The target is a bacterial PqqD family protein.

Target sequence: MAISFSSRVRVPRDILITKVGGESVILNLRSERYFGLDDTGTEMWAALSDSESIEAAYRELLQKYDVETDLLRRDLEALVEKLLEQGLIEISDE

Starting binder: MLFPFRRSEAHEEFVRAFFREYREQSRGMSEEEREEFAERVQVVFERVVREAFPGPGDRAEIIEVLERIAEEADDEDVRRFARSLLRALR

Backbone model:
Amino acid sequence: MAISFSSRVRVPRDILITKVGGESVILNLRSERYFGLDDTGTEMWAALSDSESIEAAYRELLQKYDVETDLLRRDLEALVEKLLEQGLIEISDE
Amino acid sequence: MLFPFRRSEAHEEFVRAFFREYREQSRGMSEEEREEFAERVQVVFERVVREAFPGPGDRAEIIEVLERIAEEADDEDVRRFARSLLRALR
């Protein structure tokens, strides 16, 4: 799936996230499933949730972490794809 | 990044963080809405306990934290929900 970084991420209703020691457990009440995020995934989730767009989250993460631009972009894109597959986020193309 | 969660040594931290989120999400709900929400959350919570905390002592530790919440929490809805989870896990 090709994801536009100009898109904004929204967390649907019925998603609960609980942070534990830098990691997270996400409960999807609609699908009755749960998922874990490691430390990196938790930071990416926070940036995605709080930012005006995926691009803004990407730039924030680049400033915060000493990481190669292409690697971060691929990792962030991969996470967004998986979160969409599991119904944990929604994106808008506006 | 997404992976099955397993954290056997974080019982109290998990349960208390979970209840903080439950309380936040239930803020402003009617009594009927809270009952429905609590039932849905319970289903997933039981799954997390069964799958992420599978050791023979894990369930007992989670029950112990739930017992403290059921007795000590200031919020009646939180106490009631903790008692519901105890009934499901015992």

All structures and binding outcomes here are computed predictions, not measurements.

The first mutant makes the replacements F3Q, R7T, F18Q and E21Y in the starting binder, the initial reference. Binder F3 hydrogen-bonds backbone to backbone with target G36 and lies against L37 and D38, while R7 has no stable partner. In helix 1, F18 touches target L27 and E21 touches target L16. If these replacements are introduced, binding is predicted to weaken greatly. No reliable bound arrangement emerges, so contacts cannot show which change is responsible.

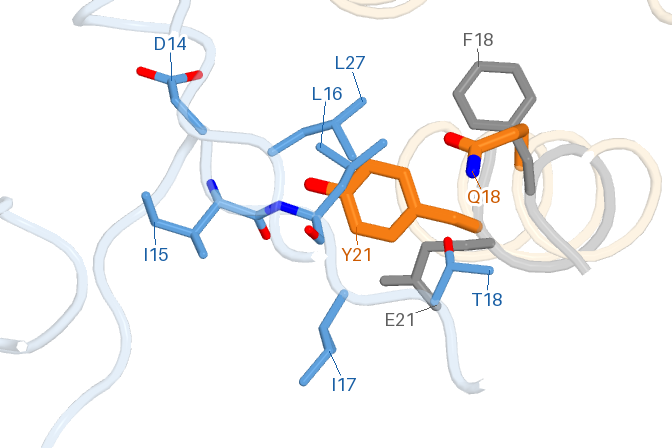
E21Y and F18Q overlaid on the reference pose near target L16, T18 and L27, with old side chains gray, new ones orange and target residues blue. Each close-up shows one of several predicted models, with close polar atoms joined by dashes; a bond that most other predictions lack is treated as absent in the text.

The next mutant combines R7W with V41L and V44I in helix 2. Binder V41 rests on target L16 and L29, and V44 on target L27, L29 and E32. Here's what the combination does: it sharply lowers predicted affinity. The binder cannot be placed with confidence. Larger side chains may crowd this leucine patch, though the tryptophan could also be responsible.

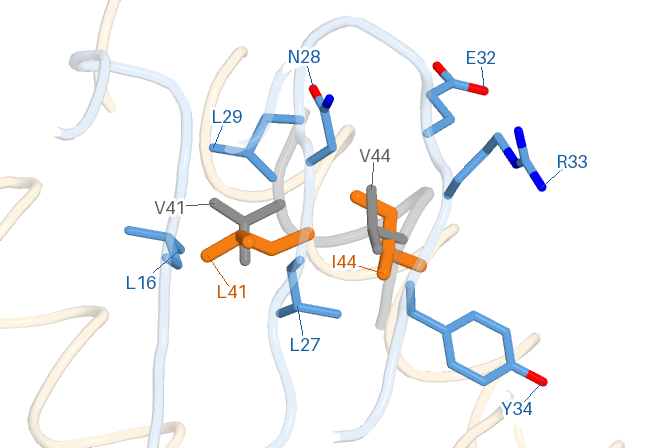
V44I and V41L beside target L16, L27, L29 and E32.

L2W and E13R alter separate sites. Binder L2, in the N-terminal loop, touches target L37, K82 and L83, while binder E13 meets target V20 and hydrogen-bonds to the G21 backbone. Once both are made, the modelled interaction is severely undermined. The mutant's position is uncertain, so crowding by tryptophan and loss of the glutamate's hydrogen bond are only possible explanations.

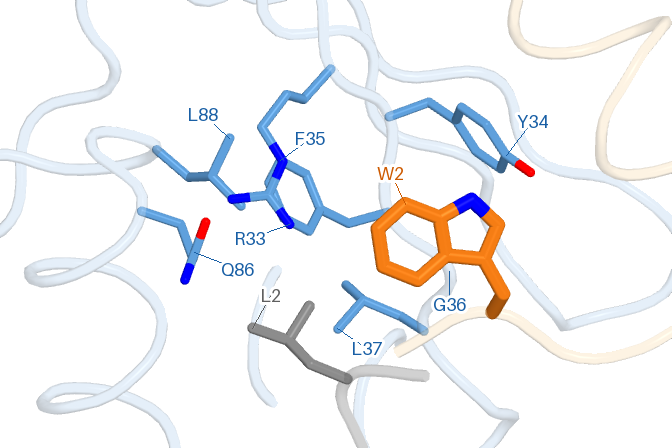
L2W overlaid on the reference pose near target F35, L37, Q86 and L88.

L2S changes the same leucine, alongside E51K in helix 2, where the glutamate lies against target Y34 and hydrogen-bonds to it. For this pair, the prediction is that binding worsens greatly. No dependable complex results. Serine offers little nonpolar surface and lysine cannot accept a hydrogen bond as glutamate does, so either could contribute.

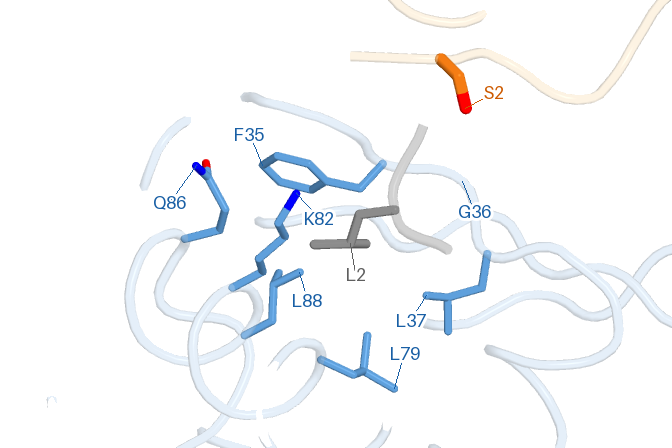
L2S overlaid on the reference pose near target L37, L79 and K82.

F5L and V41R replace a loop phenylalanine touching target V25 and the valine on target L16 and L29. The predicted consequence is much weaker binding. The model settles on no clear placement. A charge among the target's leucines is plausibly costly, but its effect cannot be separated from losing the ring.

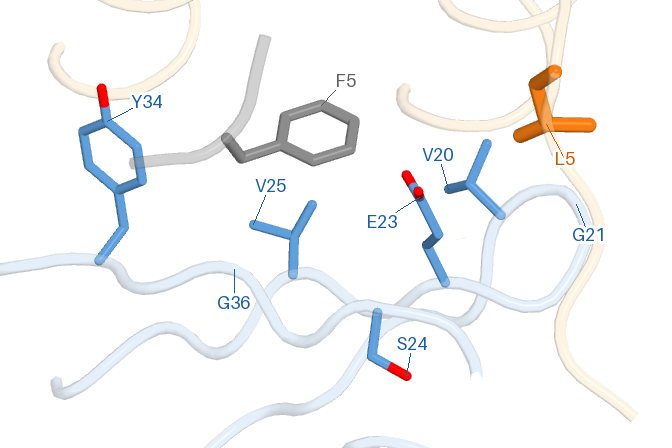
F5L overlaid on the reference pose near target V20, V25 and Y34.

F3Y adds a hydroxyl to the ring beside target L37 and D38, and F18L shrinks the side chain on target L27. If both are introduced, binding is expected to improve greatly, and this mutant becomes the reference. Binder Y3 keeps the backbone bond to target G36 and adds a hydrogen bond to target E23. Binder L18 now touches target T18, and binder M1 gains a backbone hydrogen bond to target D38. The new polar contacts, an easier fit for helix 1, or both may explain the gain.

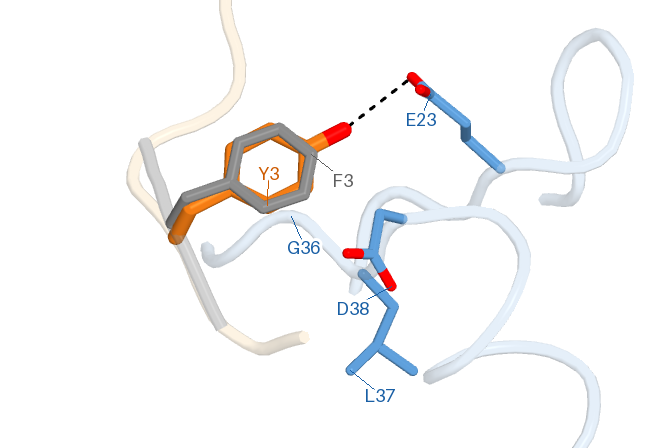
F3Y with target E23, G36, L37 and D38.

A17I and E21H both fall in helix 1, where A17 touches target T18 and E21 touches target L16 and I17. Here's what they do to the binder: computed affinity drops steeply. There is no trustworthy pose to interpret, although a bulky residue at position 17 might hold the helix off the target strand.

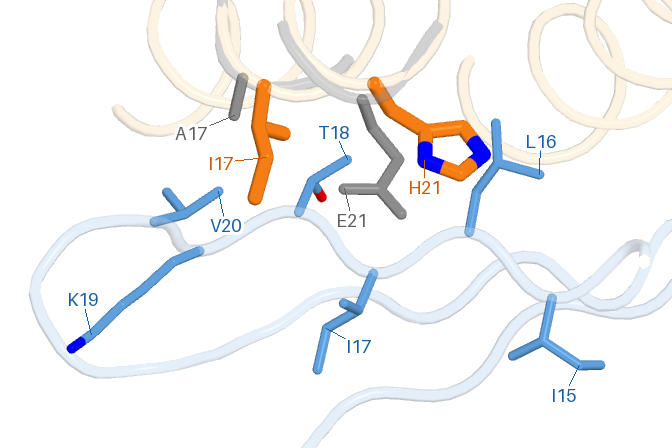
E21H and A17I overlaid on the reference pose near target L16, I17 and T18.

Another mutant carries A10G, A17G and Q25K. Binder A10 grazes target V20, A17 sits on target T18, and Q25 touches target L16 while hydrogen-bonding to the I15 backbone. Once these are made, the predicted interaction is strengthened, and all three enter the reference. Binder K25 keeps the glutamine's contacts and adds hydrogen bonds with target P12 and R13, while the glycines make only glancing contact. Lysine suits exposed backbone carbonyls and may supply the gain, though it is not tested alone.

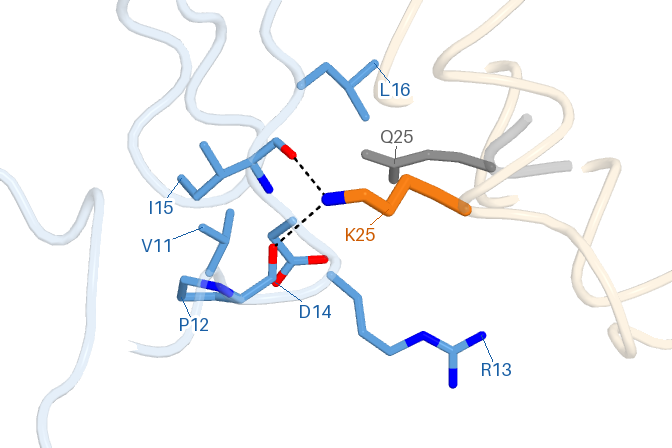
Q25K with target P12, R13, I15 and L16.

R7I, G10I and E21D come next. In this reference, binder R7 forms a salt bridge with target E23 and a hydrogen bond to the backbone of target V20, a residue that binder G10 brushes. Binder E21 lies on target L16 and I17 and bonds to the I17 backbone. For this trio, modelled binding worsens markedly. Binder I7 and I10 touch target V25 and V20 respectively, and D21 keeps the hydrogen bond but no longer rests against target I17. The new nonpolar contacts probably fail to repay the loss of arginine's polar ones.

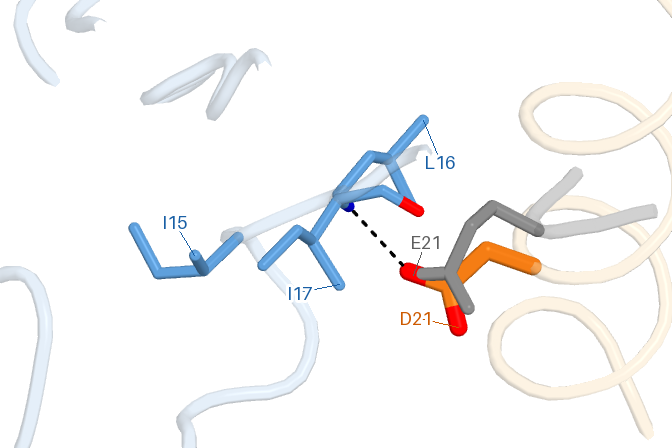
E21D with target I15, L16 and I17.

Y3F, G17V and E21L replace the tyrosine paired with the target's G36 backbone, the glycine near target T18 and the glutamate bonded to target I17. The expected consequence is greatly weakened binding. Binder F3 keeps the backbone pairing, V17 reaches target V20 and V25, and L21 spreads over target L16, I17, T18 and L27 without the hydrogen bond. Binder F5 and R7 both lose contacts with target V20, suggesting that added bulk on helix 1 disturbs the neighboring loop.

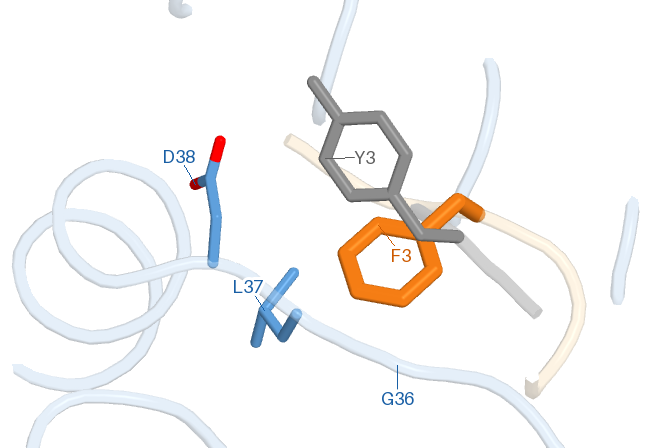
Y3F with target G36, L37 and D38.

E21I changes that glutamate again, together with R47N in helix 2, where arginine bonds to the target's E32 backbone and leans on Y34. If these are introduced, binding is predicted to weaken. Binder I21 touches target L16, I17 and T18, and N47 stays on target Y34. Both positions lose a hydrogen bond to the target backbone, which is a likely cause.

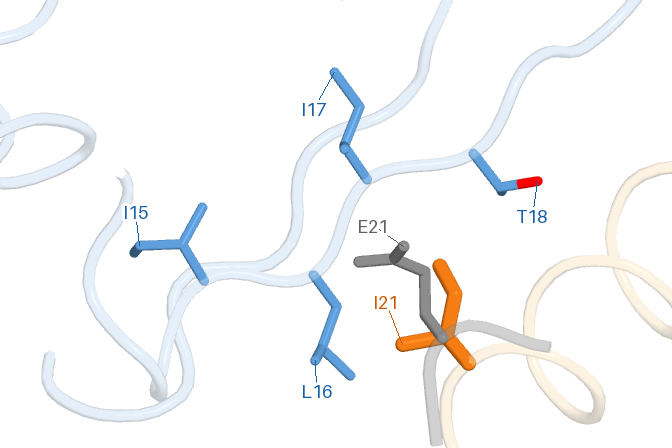
E21I with target L16, I17 and T18.

F5L, E13V, R47V and V48R are made together. Binder F5 contacts target V20, V25, Y34 and G36, and V48 contacts target L27 and Y34. Binder E13 and R47 bond to the backbone of target G21 and E32 respectively. Here's what the set does: it lowers predicted affinity drastically. No convincing complex is found. Removing hydrogen-bonding groups and putting a charge at a nonpolar contact could both matter.

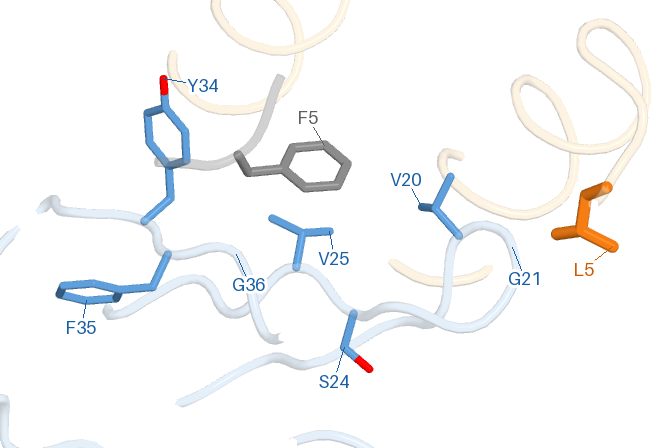
F5L overlaid on the reference pose near target V20, V25, Y34 and G36.

F5L is then combined with F14V and V41A. Binder F14 lies on target T18 and V25, and V41 on target L16 and L29. Once all three are made, the computed interaction is undermined. Binder L5 trades target V20 for F35, V14 touches target V20 and V25, and A41 retains only target L29. The smaller side chains probably fill the interface less well.

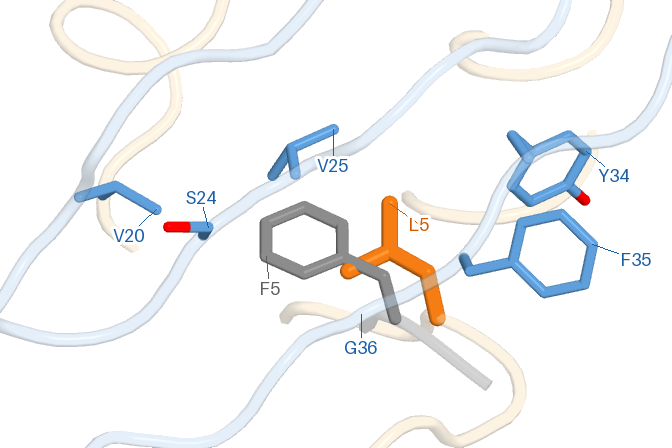
F5L with target V20, V25, Y34 and F35.

The following mutant has Y3R, L18V, F19L and L85A. Binder Y3 pairs with the target's G36 backbone, and L18 skims target L16, T18 and L27. Binder F19 and L85, in helices 1 and 4, have no lasting target contact. For this set, predicted binding improves, making it the reference. Binder R3 keeps the backbone bond and forms a salt bridge with target E23, V18 settles on target L27, and L19 and A85 stay off the interface. A positive charge near target E23 and D38 plausibly helps, but the other replacements may share the credit.

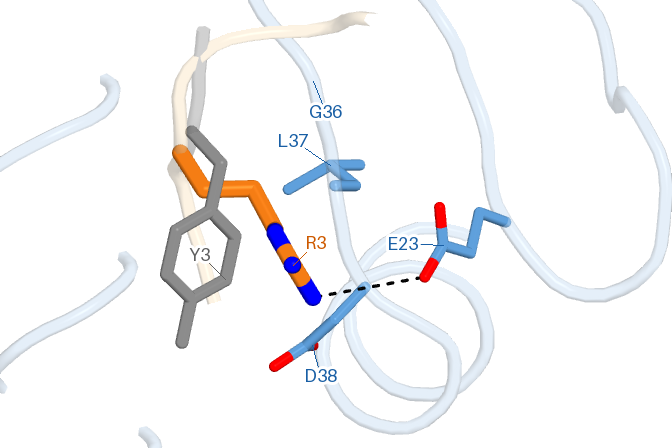
Y3R with target E23, G36 and D38.

R7L and K25L replace the arginine that engages target V20 and E23 and the lysine that engages target R13 and I15. The modelled consequence is weakened binding. Binder L7 touches target V20 and L25 touches target L16, but the salt bridge and hydrogen bonds are gone. These sites appear to prefer long side chains that donate hydrogen bonds.

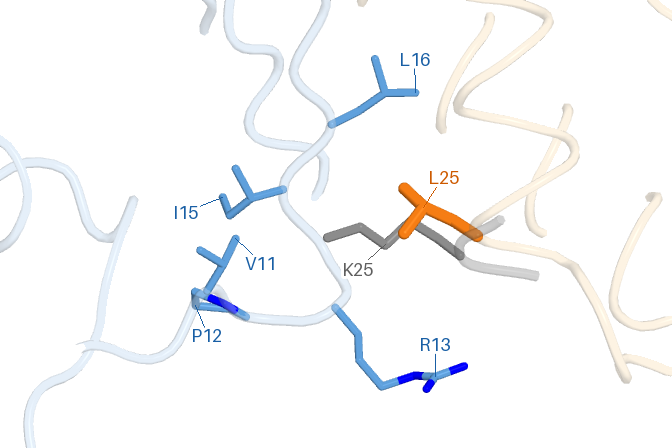
K25L with target P12, R13, I15 and L16.

R3L, V41R and E51N change the arginine paired with target E23, the valine on target L16 and L29, and the glutamate bonded to target Y34. If they are introduced, binding is expected to weaken greatly. Binder L3 keeps the backbone bond without the salt bridge, R41 touches only target L29, and N51 scarcely reaches target Y34. Each loss may contribute.

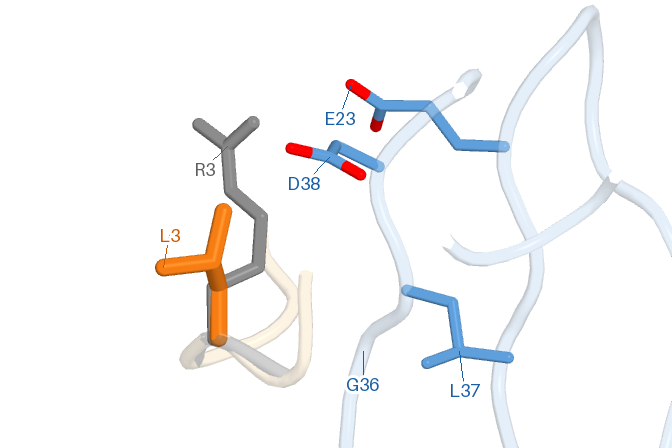
R3L with target E23, G36 and D38.

The best design overall is the Y3R, L18V, F19L and L85A mutant. It differs from the start by F3R, A10G, A17G, F18V, F19L, Q25K and L85A, and is predicted to bind far better.

Final binder: MLRPFRRSEGHEEFVRGVLREYREKSRGMSEEEREEFAERVQVVFERVVREAFPGPGDRAEIIEVLERIAEEADDEDVRRFARSALRALR

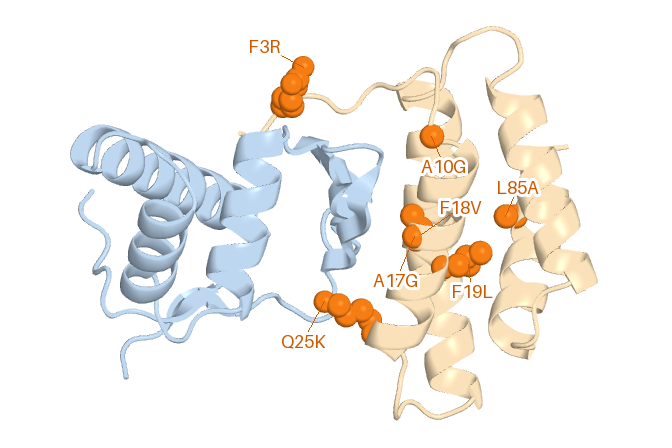
The final complex, with the target pale blue, the binder pale orange and side chains that differ from the start as orange spheres.

The predictions favor a binder whose N-terminal loop pairs with the backbone of target G36 and D38, with nonpolar M1, L2 and F5 covering the nearby surface. Target E23 is best met by arginines at binder positions 3 and 7. Along helix 1, they favor F14, a very small residue at 17 and a modest aliphatic one at 18, with E13, E21 and K25 hydrogen-bonding to the target backbone. In helix 2, compact V41 and V44 suit the patch formed by target L16, L27 and L29, while binder R40, R47 and E51 make polar contacts with target D14, E32 and Y34 respectively.

The predictions disfavor tryptophan or serine at binder position 2, leucine at 5, bulk at 17, arginine at 41 or 48, and trading hydrogen bonds for extra nonpolar contact. Every mutant combines several replacements, so each of these preferences remains an inference.